The target is a DUF1493 family protein from Pseudomonas, and the sequence used here may be only one domain of it. The binder is a nanobody of 118 residues, with three variable loops, CDR1, CDR2 and CDR3, mounted on a framework.

Target sequence: MSLKTAINLDLGCDGADAEQLMQELEELFVIDFIDYDAYRYFQPEGYDVFLKRRAKGRGDKIPLTIGMLYQAIKAKRWDTQELESL

Starting nanobody: QVQLVESGGGLVRPGGSLRLSCAASGSISNFSYMGWYRQAPGKQRELVARITRSGRTYYADSVKGRFTISRDNAKNAVYLQMNSLKPEDTAVYYCNAFSWRGGPRGYWGQGTQVTVSS

Predicted starting complex, target first:
């Protein structure tokens, strides 16, 4: 596993898994998540009825990498523009 | 729609005290955490203090021992007691709340000015 590994695209982490992980990281490391937009990385809930929309959305999602998580922990803040430029 | 309203800011001499209040329009027990941030002119916003739903607290090193965050679920309010104030504490102080329920979402108040000057 590397800093370039994407939890959403390489490891199959879905939105519910990610939300639990992010909540745990927030509490443990005191991270500001105000600017976090989960839709950039994961499908909205309830898309199973519309498989075509879910599949297209997954193909268009931005990688949420281990490196982004590490940097957010260091910075104490999820800064979308900064993290996505890594 | 949640609204956060700060009060209690003002002008105070070094060594003085102020108590900031943040009233929420909904139940604060629904937030994962609430806290206070501050921003001085030309500086980035910084976390001052945070309190979680379970009551865990966090303080920036620069305020430890001088500031105390607390909450009152019955009054839907969070407080920041600021003692031994210094000129470097001068900033706009923002109340903040965050909820993971229904998708992650953060909320900010309008800010209240704290000025520490002789």
């Amino acid at each position: 596993m590397s800093l370039k590994t994407a939890i959403n695209l390489d490891l199959g982490c879905d939105g519910a898994d990610a939300e639990q992980l992010m909540q745990e990281l927030e509490e443990l490391f005191v991270i500001d998540f105000i600017d976090y937009d989960a839709y950039r990385y994961f499908q909205p809930e309830g898309y199973d009825v519309f498989l075509k929309r879910r599949a297209k959305g997954r193909g268009d999602k931005i990688p949420l990498t281990i490196g982004m998580l590490y940097q957010a922990i260091k910075a104490k803040r999820w800064d979308t523009q900064e993290l996505e430029s890594l | 729609q949640v609204q956060l309203v700060e009060s209690g800011g003002g002008l105070v001499r070094p060594g003085g005290s102020l108590r900031l209040s943040c009233a929420a329009s909904g139940s604060i027990s629904n937030f994962s955490y609430m806290g206070w941030y501050r921003q001085a002119p030309g500086k980035q916003r910084e976390l001052v203090a945070r309190i979680t739903r379970s009551g865990r607290t966090y303080y920036a090193d620069s305020v430890k021992g001088r500031f105390t965050i607390s909450r009152d679920n019955a009054k839907n309010a969070v407080y920041l007691q600021m003692n031994s104030l210094k000129p470097e504490d001068t900033a706009v102080y923002y109340c903040n709340a965050f909820s993971w329920r229904g998708g992650p979402r953060g909320y900010w108040g309008q800010g209240t000015q704290v000025t520490v000057s002789s």

The site consists of a helical stretch of the target from Glu19 to Leu28, the loop that follows from Val30 to Tyr36, and the more distant Lys76. It mixes acidic and hydrophobic side chains. Residues are numbered sequentially along each chain, without an antibody numbering scheme.

All structures and binding outcomes here are computed predictions, and none comes from an experiment. Each candidate carries one or more replacements in the binder and is compared with the working design, the best one up to that point. We begin with the starting nanobody, which the modelling cannot place reliably on the target.

Should the binder carry Phe98Leu and Pro104Lys, both in CDR3, its predicted affinity falls. One replacement trades an aromatic ring for a smaller branched side chain, and the other trades a rigid proline for a flexible, positive lysine. Neither version has a dependable placement, so contacts cannot explain the loss, and the candidate is dropped.

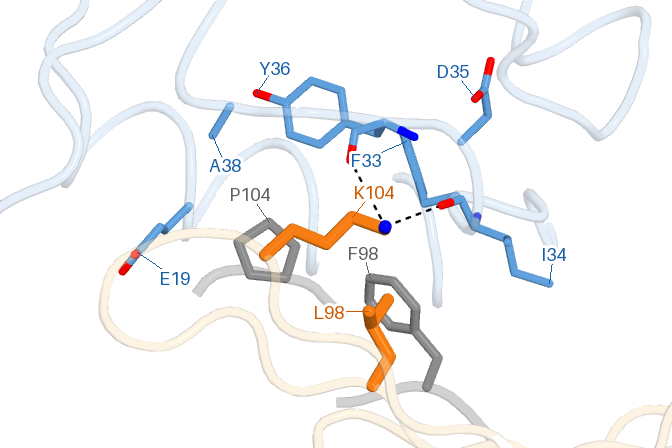
Pro104Lys and Phe98Leu near target Glu19, Phe33, Ile34, Asp35, Tyr36 and Ala38, with old side chains in gray, new ones in orange and target residues in blue. Here and below, any dashes link polar atoms that lie close in one sampled model; some don't hold up in repeat predictions, and the text doesn't count them.

The next candidate pairs Phe98Leu with Gly103Leu, and the result is a looser predicted binder. Replacing a glycine adds bulk and restricts the backbone shapes open to CDR3. With the complex still uncertain, we cannot say whether that matters here, and neither replacement is kept.

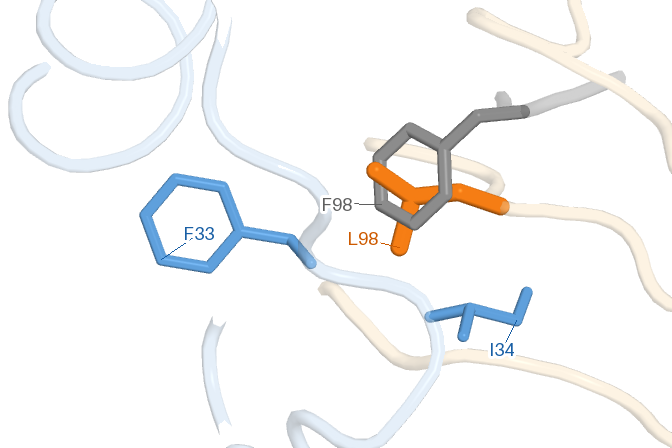
Phe98Leu with target Phe33 and Ile34.

With Ser32Asn in CDR1, Thr57Val in CDR2 and Phe98Leu in CDR3, the binder is expected to associate about as readily as the working design. These are modest changes in size or polarity, and the binder still finds no convincing position. They could each be neutral or could offset one another. The starting sequence stays.

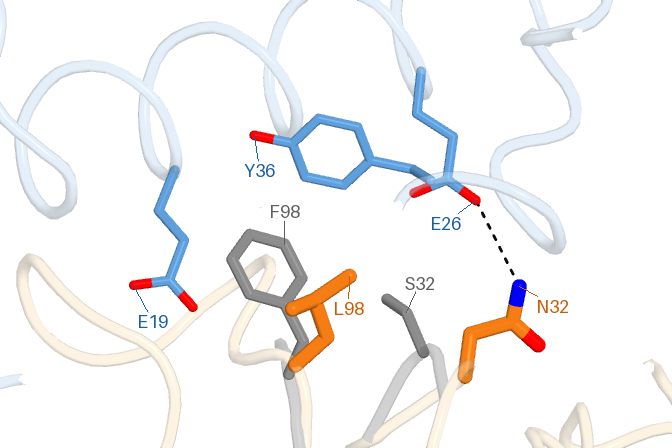
Phe98Leu and Ser32Asn with target Glu19, Glu26 and Tyr36, the old binder superimposed on the new pose.

Incorporating Gly102Leu alone is predicted to reduce affinity. Again a CDR3 glycine gives way to a hydrophobic side chain, and again there is no trustworthy interface from which to read a cause. The replacement is set aside.

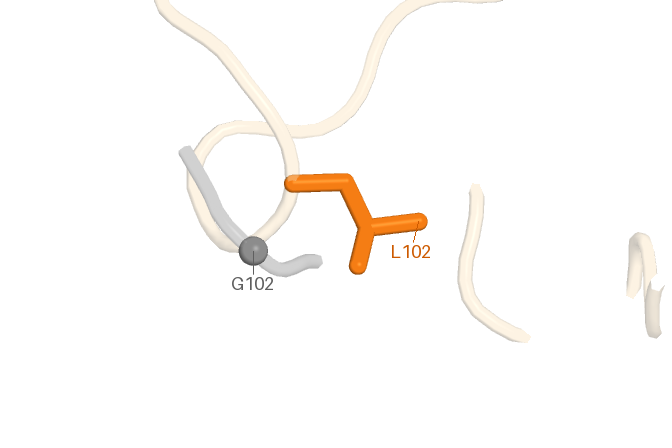
Gly102Leu, with no target residue near enough to be drawn.

If the binder is edited by Phe31Leu in CDR1, Tyr58Asn in CDR2 and Pro104Lys in CDR3, it is predicted to bind more strongly. A credible pose now appears, in which the binder's Asn58 rests against target Val30, while Leu31 and Lys104 make no consistent contact. It is tempting to credit Asn58, but a residue can also act by shaping its loop, and the three arrive together. All three enter the working design.

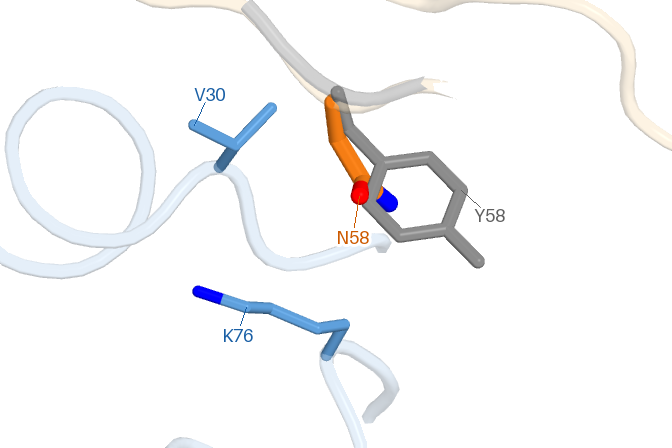
Tyr58Asn with target Val30 and Lys76, the old binder superimposed on the new pose.

Should CDR2 carry Thr52Glu, Ser54Pro and Arg56Tyr, predicted affinity falls steeply. In the working design, Thr52 hydrogen-bonds to target Glu27 and lies against both it and Val30. Ser54 bonds to Glu27 through backbone and side chain, and Arg56 leans on target Leu28. The candidate loses its reliable pose and is discarded. A plausible reading is that glutamate brings a negative charge up to Glu27 while proline removes both a hydroxyl and a backbone NH, although no single replacement can be blamed.

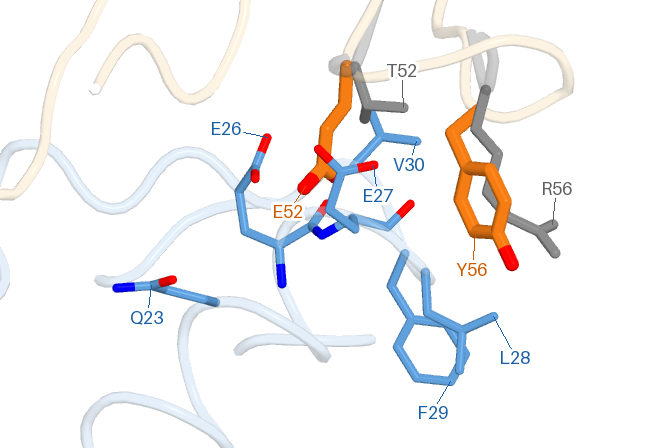
Thr52Glu and Arg56Tyr with target Gln23, Glu26, Glu27, Leu28, Phe29 and Val30, the variant superimposed on the earlier design's pose.

Now Phe98Leu is evaluated by itself, and it gives a looser binder in the prediction. The binder's Phe98 sits against target Phe33 and Ile34, the hydrophobic part of the loop, and with leucine the placement becomes uncertain. In this setting the smaller side chain may fill the space less well. Phenylalanine stays.

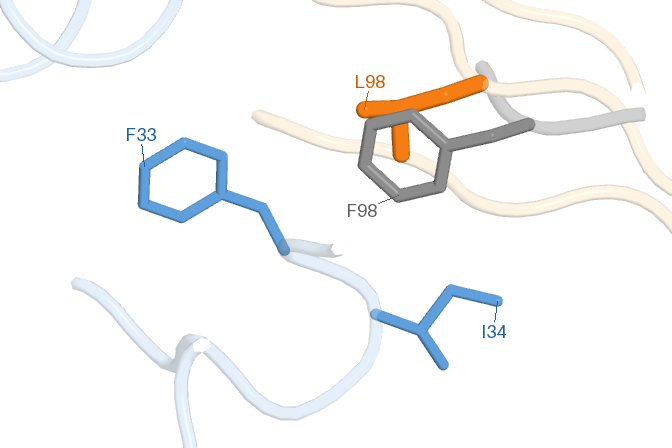
Phe98Leu beside target Phe33 and Ile34.

With Ser32Met in CDR1, the binder is expected to associate far less readily. Ser32 only grazes target Glu26, yet methionine in its place leaves no dependable pose. So light a contact hardly explains so large a loss, though a long, nonpolar side chain may be awkward beside this acidic part of the helix. The candidate is dropped.

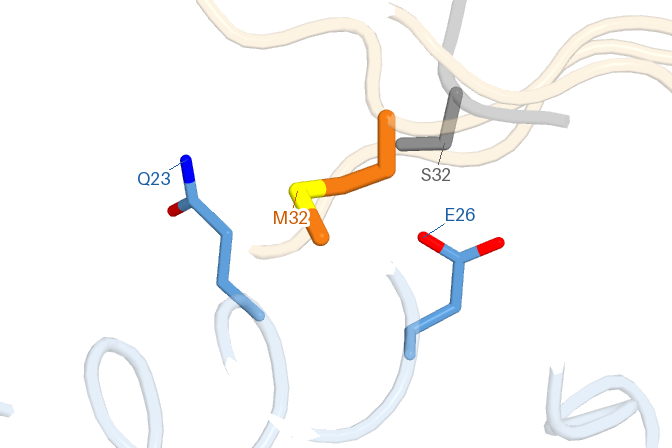
Ser32Met with target Gln23 and Glu26.

Incorporating Arg56Ile in CDR2 lowers the computed affinity. Arg56 lies against target Leu28, so a hydrophobic substitute might seem reasonable, but the complex can no longer be modelled with confidence. Isoleucine branches close to the backbone and has no polar group, and either feature could be a drawback near target Glu27. It is not kept.

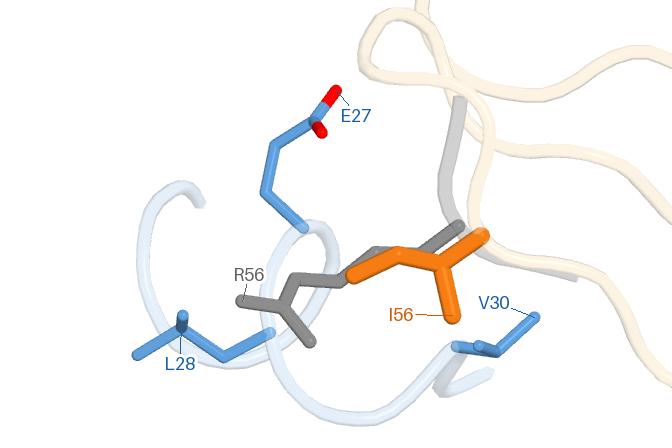
Arg56Ile with target Glu27, Leu28 and Val30.

If the binder is edited by Thr57Ile and Phe98Gln, it is predicted to bind much less strongly. Thr57 only brushes target Val30, whereas Phe98 covers target Phe33 and Ile34, and the candidate has no settled position. Putting a polar amide against that hydrophobic patch is the likelier cause, but the pair does not let us separate the two. Both are discarded.

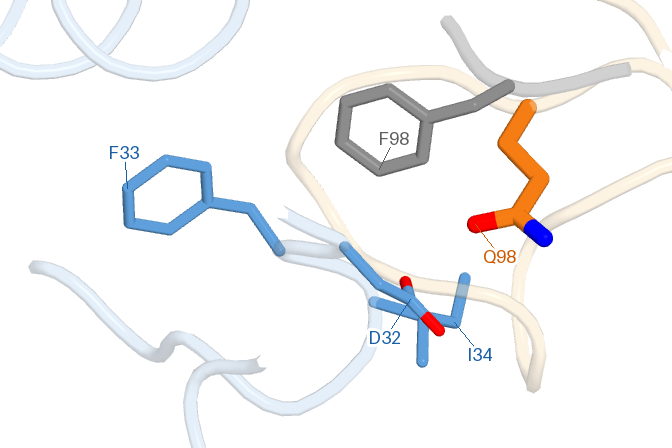
Phe98Gln with target Asp32, Phe33 and Ile34, the variant superimposed on the earlier design's pose.

Should the binder carry Ser32Asn alone, its predicted affinity rises. Asparagine skims target Glu26 just as serine does, so the contacts do not account for the gain. Set beside the methionine result, it suggests that a compact polar side chain suits this CDR1 position. Asn32 joins the working design.

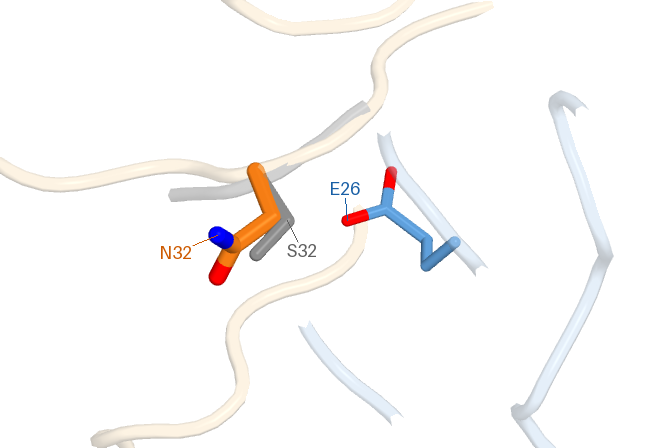
Ser32Asn with target Glu26.

The next candidate combines Arg56Asn with Gly102Leu, and it is modelled as a tighter binder. Position 56 exchanges its contact with target Leu28 for a hydrogen bond to the backbone of target Glu27, something the side chain of isoleucine cannot offer. Position 102 has no lasting contact before or after. The new bond is an attractive explanation, but Leu102 could contribute through the shape of CDR3, and both are carried forward.

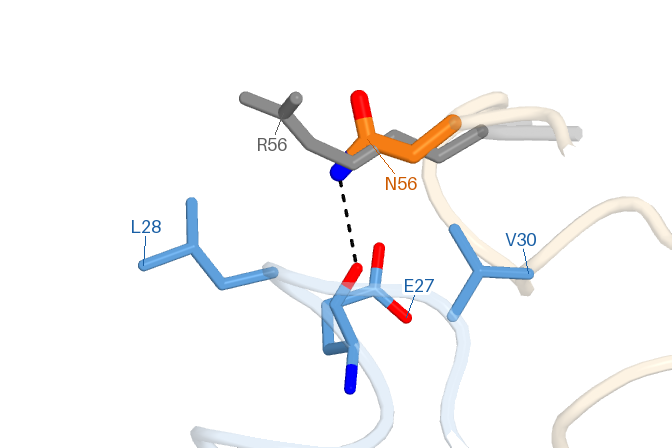
Arg56Asn with target Glu27, Leu28 and Val30.

With Tyr33Gly in CDR1 and Arg105Asp in CDR3, the binder is expected to associate less readily. Tyr33 lies against target Glu26 and Asp32 and hydrogen-bonds to the latter, whereas glycine only just reaches Glu26. Position 105 swaps a faint contact with target Ile34 for one with the target's Arg53.

The pose also shifts. The binder's framework Tyr37 now meets and hydrogen-bonds to target Asp32, and Thr52 touches Glu26, but the binder's Arg50 loses its bond to the backbone of target Val30. The gains apparently fail to cover the losses, and the charge reversal may be unhelpful near an acidic site. The working design is unchanged.

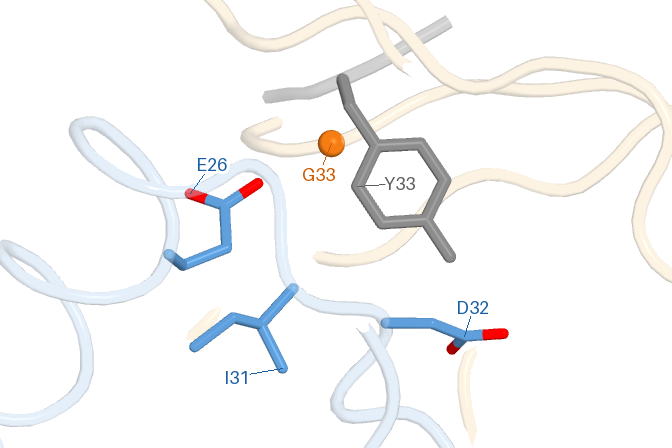
Tyr33Gly with target Glu26, Ile31 and Asp32.

Incorporating Tyr33Gly together with Phe98Leu is predicted to boost affinity. This time Gly33 hydrogen-bonds through its backbone to target Glu26, and Leu98 retains the contacts with target Phe33 and Ile34. The binder's Tyr37 bonds to target Asp32 and touches Ile34, and Asn58 reaches target Lys76, although Arg50 again loses its bond to the Val30 backbone.

Both replacements are kept. Notice that Phe98Leu alone lowers predicted affinity in an earlier working design, as does Tyr33Gly with a different partner. Removing two rings together may let the binder settle closer to the target, which would make the value of each replacement depend on its neighbours.

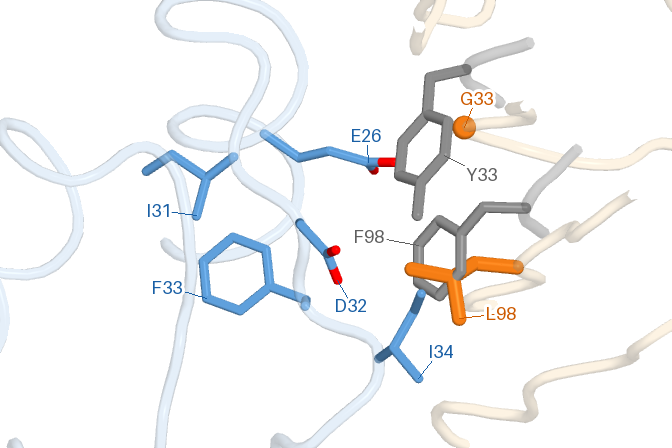
Tyr33Gly and Phe98Leu with target Glu26, Ile31, Asp32, Phe33 and Ile34.

If the binder is edited by Asn32Arg and Ser54Asn, it is predicted to bind less strongly. Arg32 forms a hydrogen bond to target Gln23, and Asn54 preserves the bonds to target Glu27 while pressing against it. The binder's Tyr37, Thr52 and Asn56 also add contacts, with target Asp32, Glu26 and Glu27 respectively. However, Asn58 leaves target Lys76, Leu98 leaves Ile34, and Trp100 in CDR3 loses a hydrogen bond to Glu26. The larger side chains seem to gain contact along the helix at a greater cost elsewhere, and the candidate is dropped.

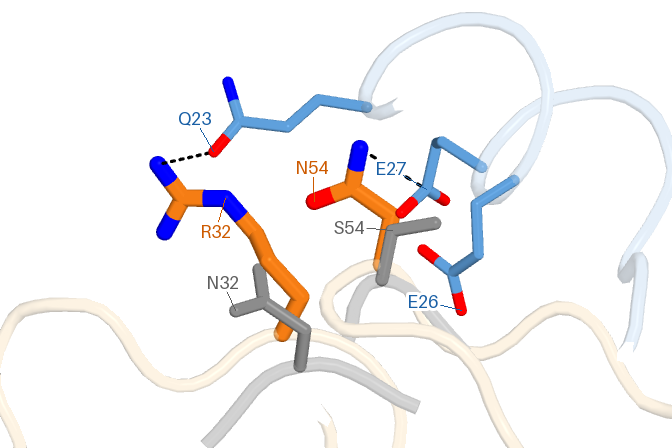
Ser54Asn and Asn32Arg with target Gln23, Glu26 and Glu27.

Should the binder carry Gly33Ser and Leu98Tyr, its predicted affinity drops sharply. Ser33 bonds to target Glu26 through its side chain, in place of glycine's backbone bond. Tyr98 keeps the contacts with target Phe33 and Ile34, lies against Glu26, and hydrogen-bonds to both Glu26 and the Phe33 backbone. These richer contacts do not explain the result. Crowding, or the cost of burying polar groups, may outweigh them. Neither replacement is kept.

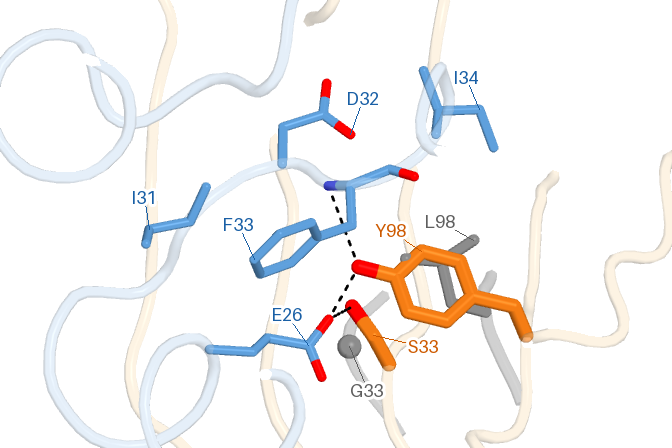
Leu98Tyr and Gly33Ser with target Glu26, Ile31, Asp32, Phe33 and Ile34.

Next Gly103Tyr is evaluated in CDR3, and the modelled binder is about as tight as the working design. Glycine makes a glancing contact with target Glu19, while tyrosine reaches target Tyr39, outside the main site. There appears to be room for a ring but little benefit from it, so glycine stays.

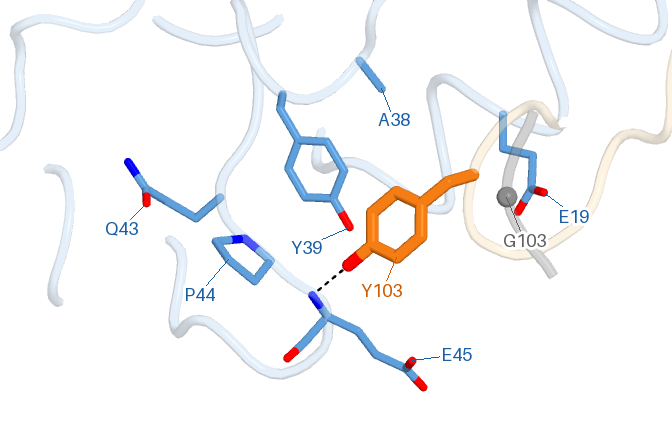
Gly103Tyr with target Glu19, Ala38, Tyr39, Gln43, Pro44 and Glu45.

With Gly33Ile and Ser54Asp, the binder is expected to associate far less readily. Ile33 lies against target Glu26 and Val30 but gives up the backbone bond to Glu26. Asp54 keeps its backbone bond to target Glu27, but loses the side-chain bond and puts one negative charge close to another. The binder's Tyr37 and Asn96 both lose touch with target Ile34. Bulk at 33 and repulsion at 54 could each contribute, and the candidate is discarded.

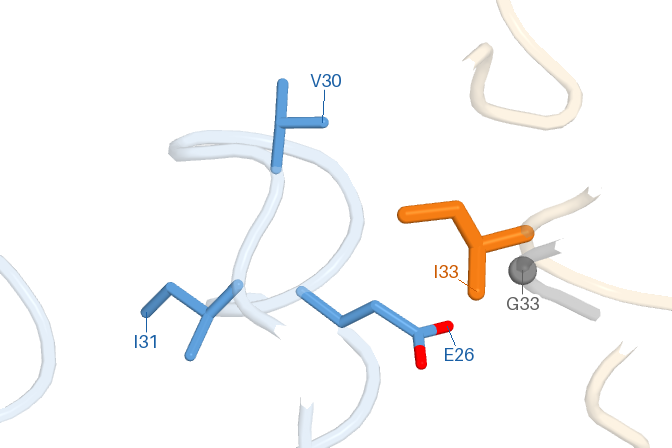
Gly33Ile with target Glu26, Val30 and Ile31.

The best design overall is therefore the one formed when Tyr33Gly and Phe98Leu enter together. It carries Phe31Leu, Ser32Asn, Tyr33Gly, Arg56Asn, Tyr58Asn, Phe98Leu, Gly102Leu and Pro104Lys. Its predicted binding is far stronger than that of the starting nanobody, and its interface is modelled with confidence.

Final nanobody: QVQLVESGGGLVRPGGSLRLSCAASGSISNLNGMGWYRQAPGKQRELVARITRSGNTNYADSVKGRFTISRDNAKNAVYLQMNSLKPEDTAVYYCNALSWRLGKRGYWGQGTQVTVSS

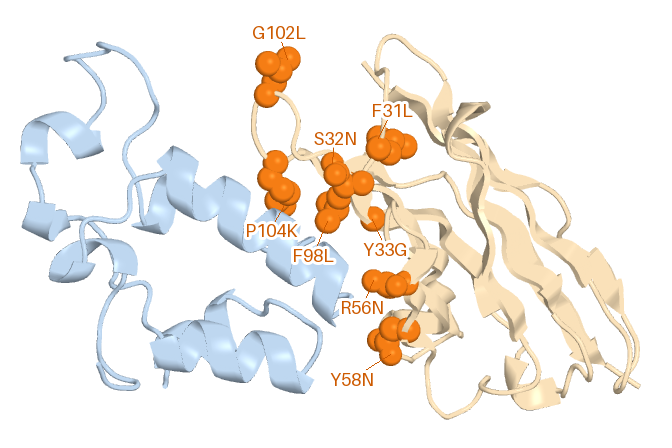
The whole final complex, with the target in pale blue, the binder in pale orange and the side chains that differ from the start as orange spheres.

What, then, do the predictions favor against this target? Around target Glu27 they favor small, uncharged hydrogen-bonding side chains in CDR2. The binder's Thr52 and Ser54, along with the backbone of Arg53, engage that glutamate, and Asn56 bonds to its backbone. Alongside, Arg50 lies against target Val30 and Asp32, and Asn58 against Val30 and Lys76. Near target Glu26, they favor a compact polar residue at binder position 32 and, in combination with Leu98, glycine at 33, whose backbone makes the bond.

At target Phe33 and Ile34, they favor hydrophobic cover from position 98, with phenylalanine preferred while Tyr33 is present and leucine serving alongside Gly33. The binder's Asn96 and framework Tyr37 and Trp108 also surround Ile34, and Tyr37 bonds to Asp32. Trp100, never varied here, spans target Glu19, Met22, Gln23, Phe33 and Tyr36 and bonds to Glu26. Lys104, which makes no consistent contact when first introduced, ends up against target Tyr36 and bonded to the backbone of Phe33, Ile34 and Tyr36.

The predictions disfavor methionine at 32 and isoleucine at 56. Less certainly, since these come only in combinations, they disfavor acidic residues at 52 or 54, proline at 54, arginine at 32, polar groups at 98, and restoring a side chain at 33 once glycine and Leu98 are in place. They favor a binder that fits the helix and the loop at once over one that merely adds contacts to either.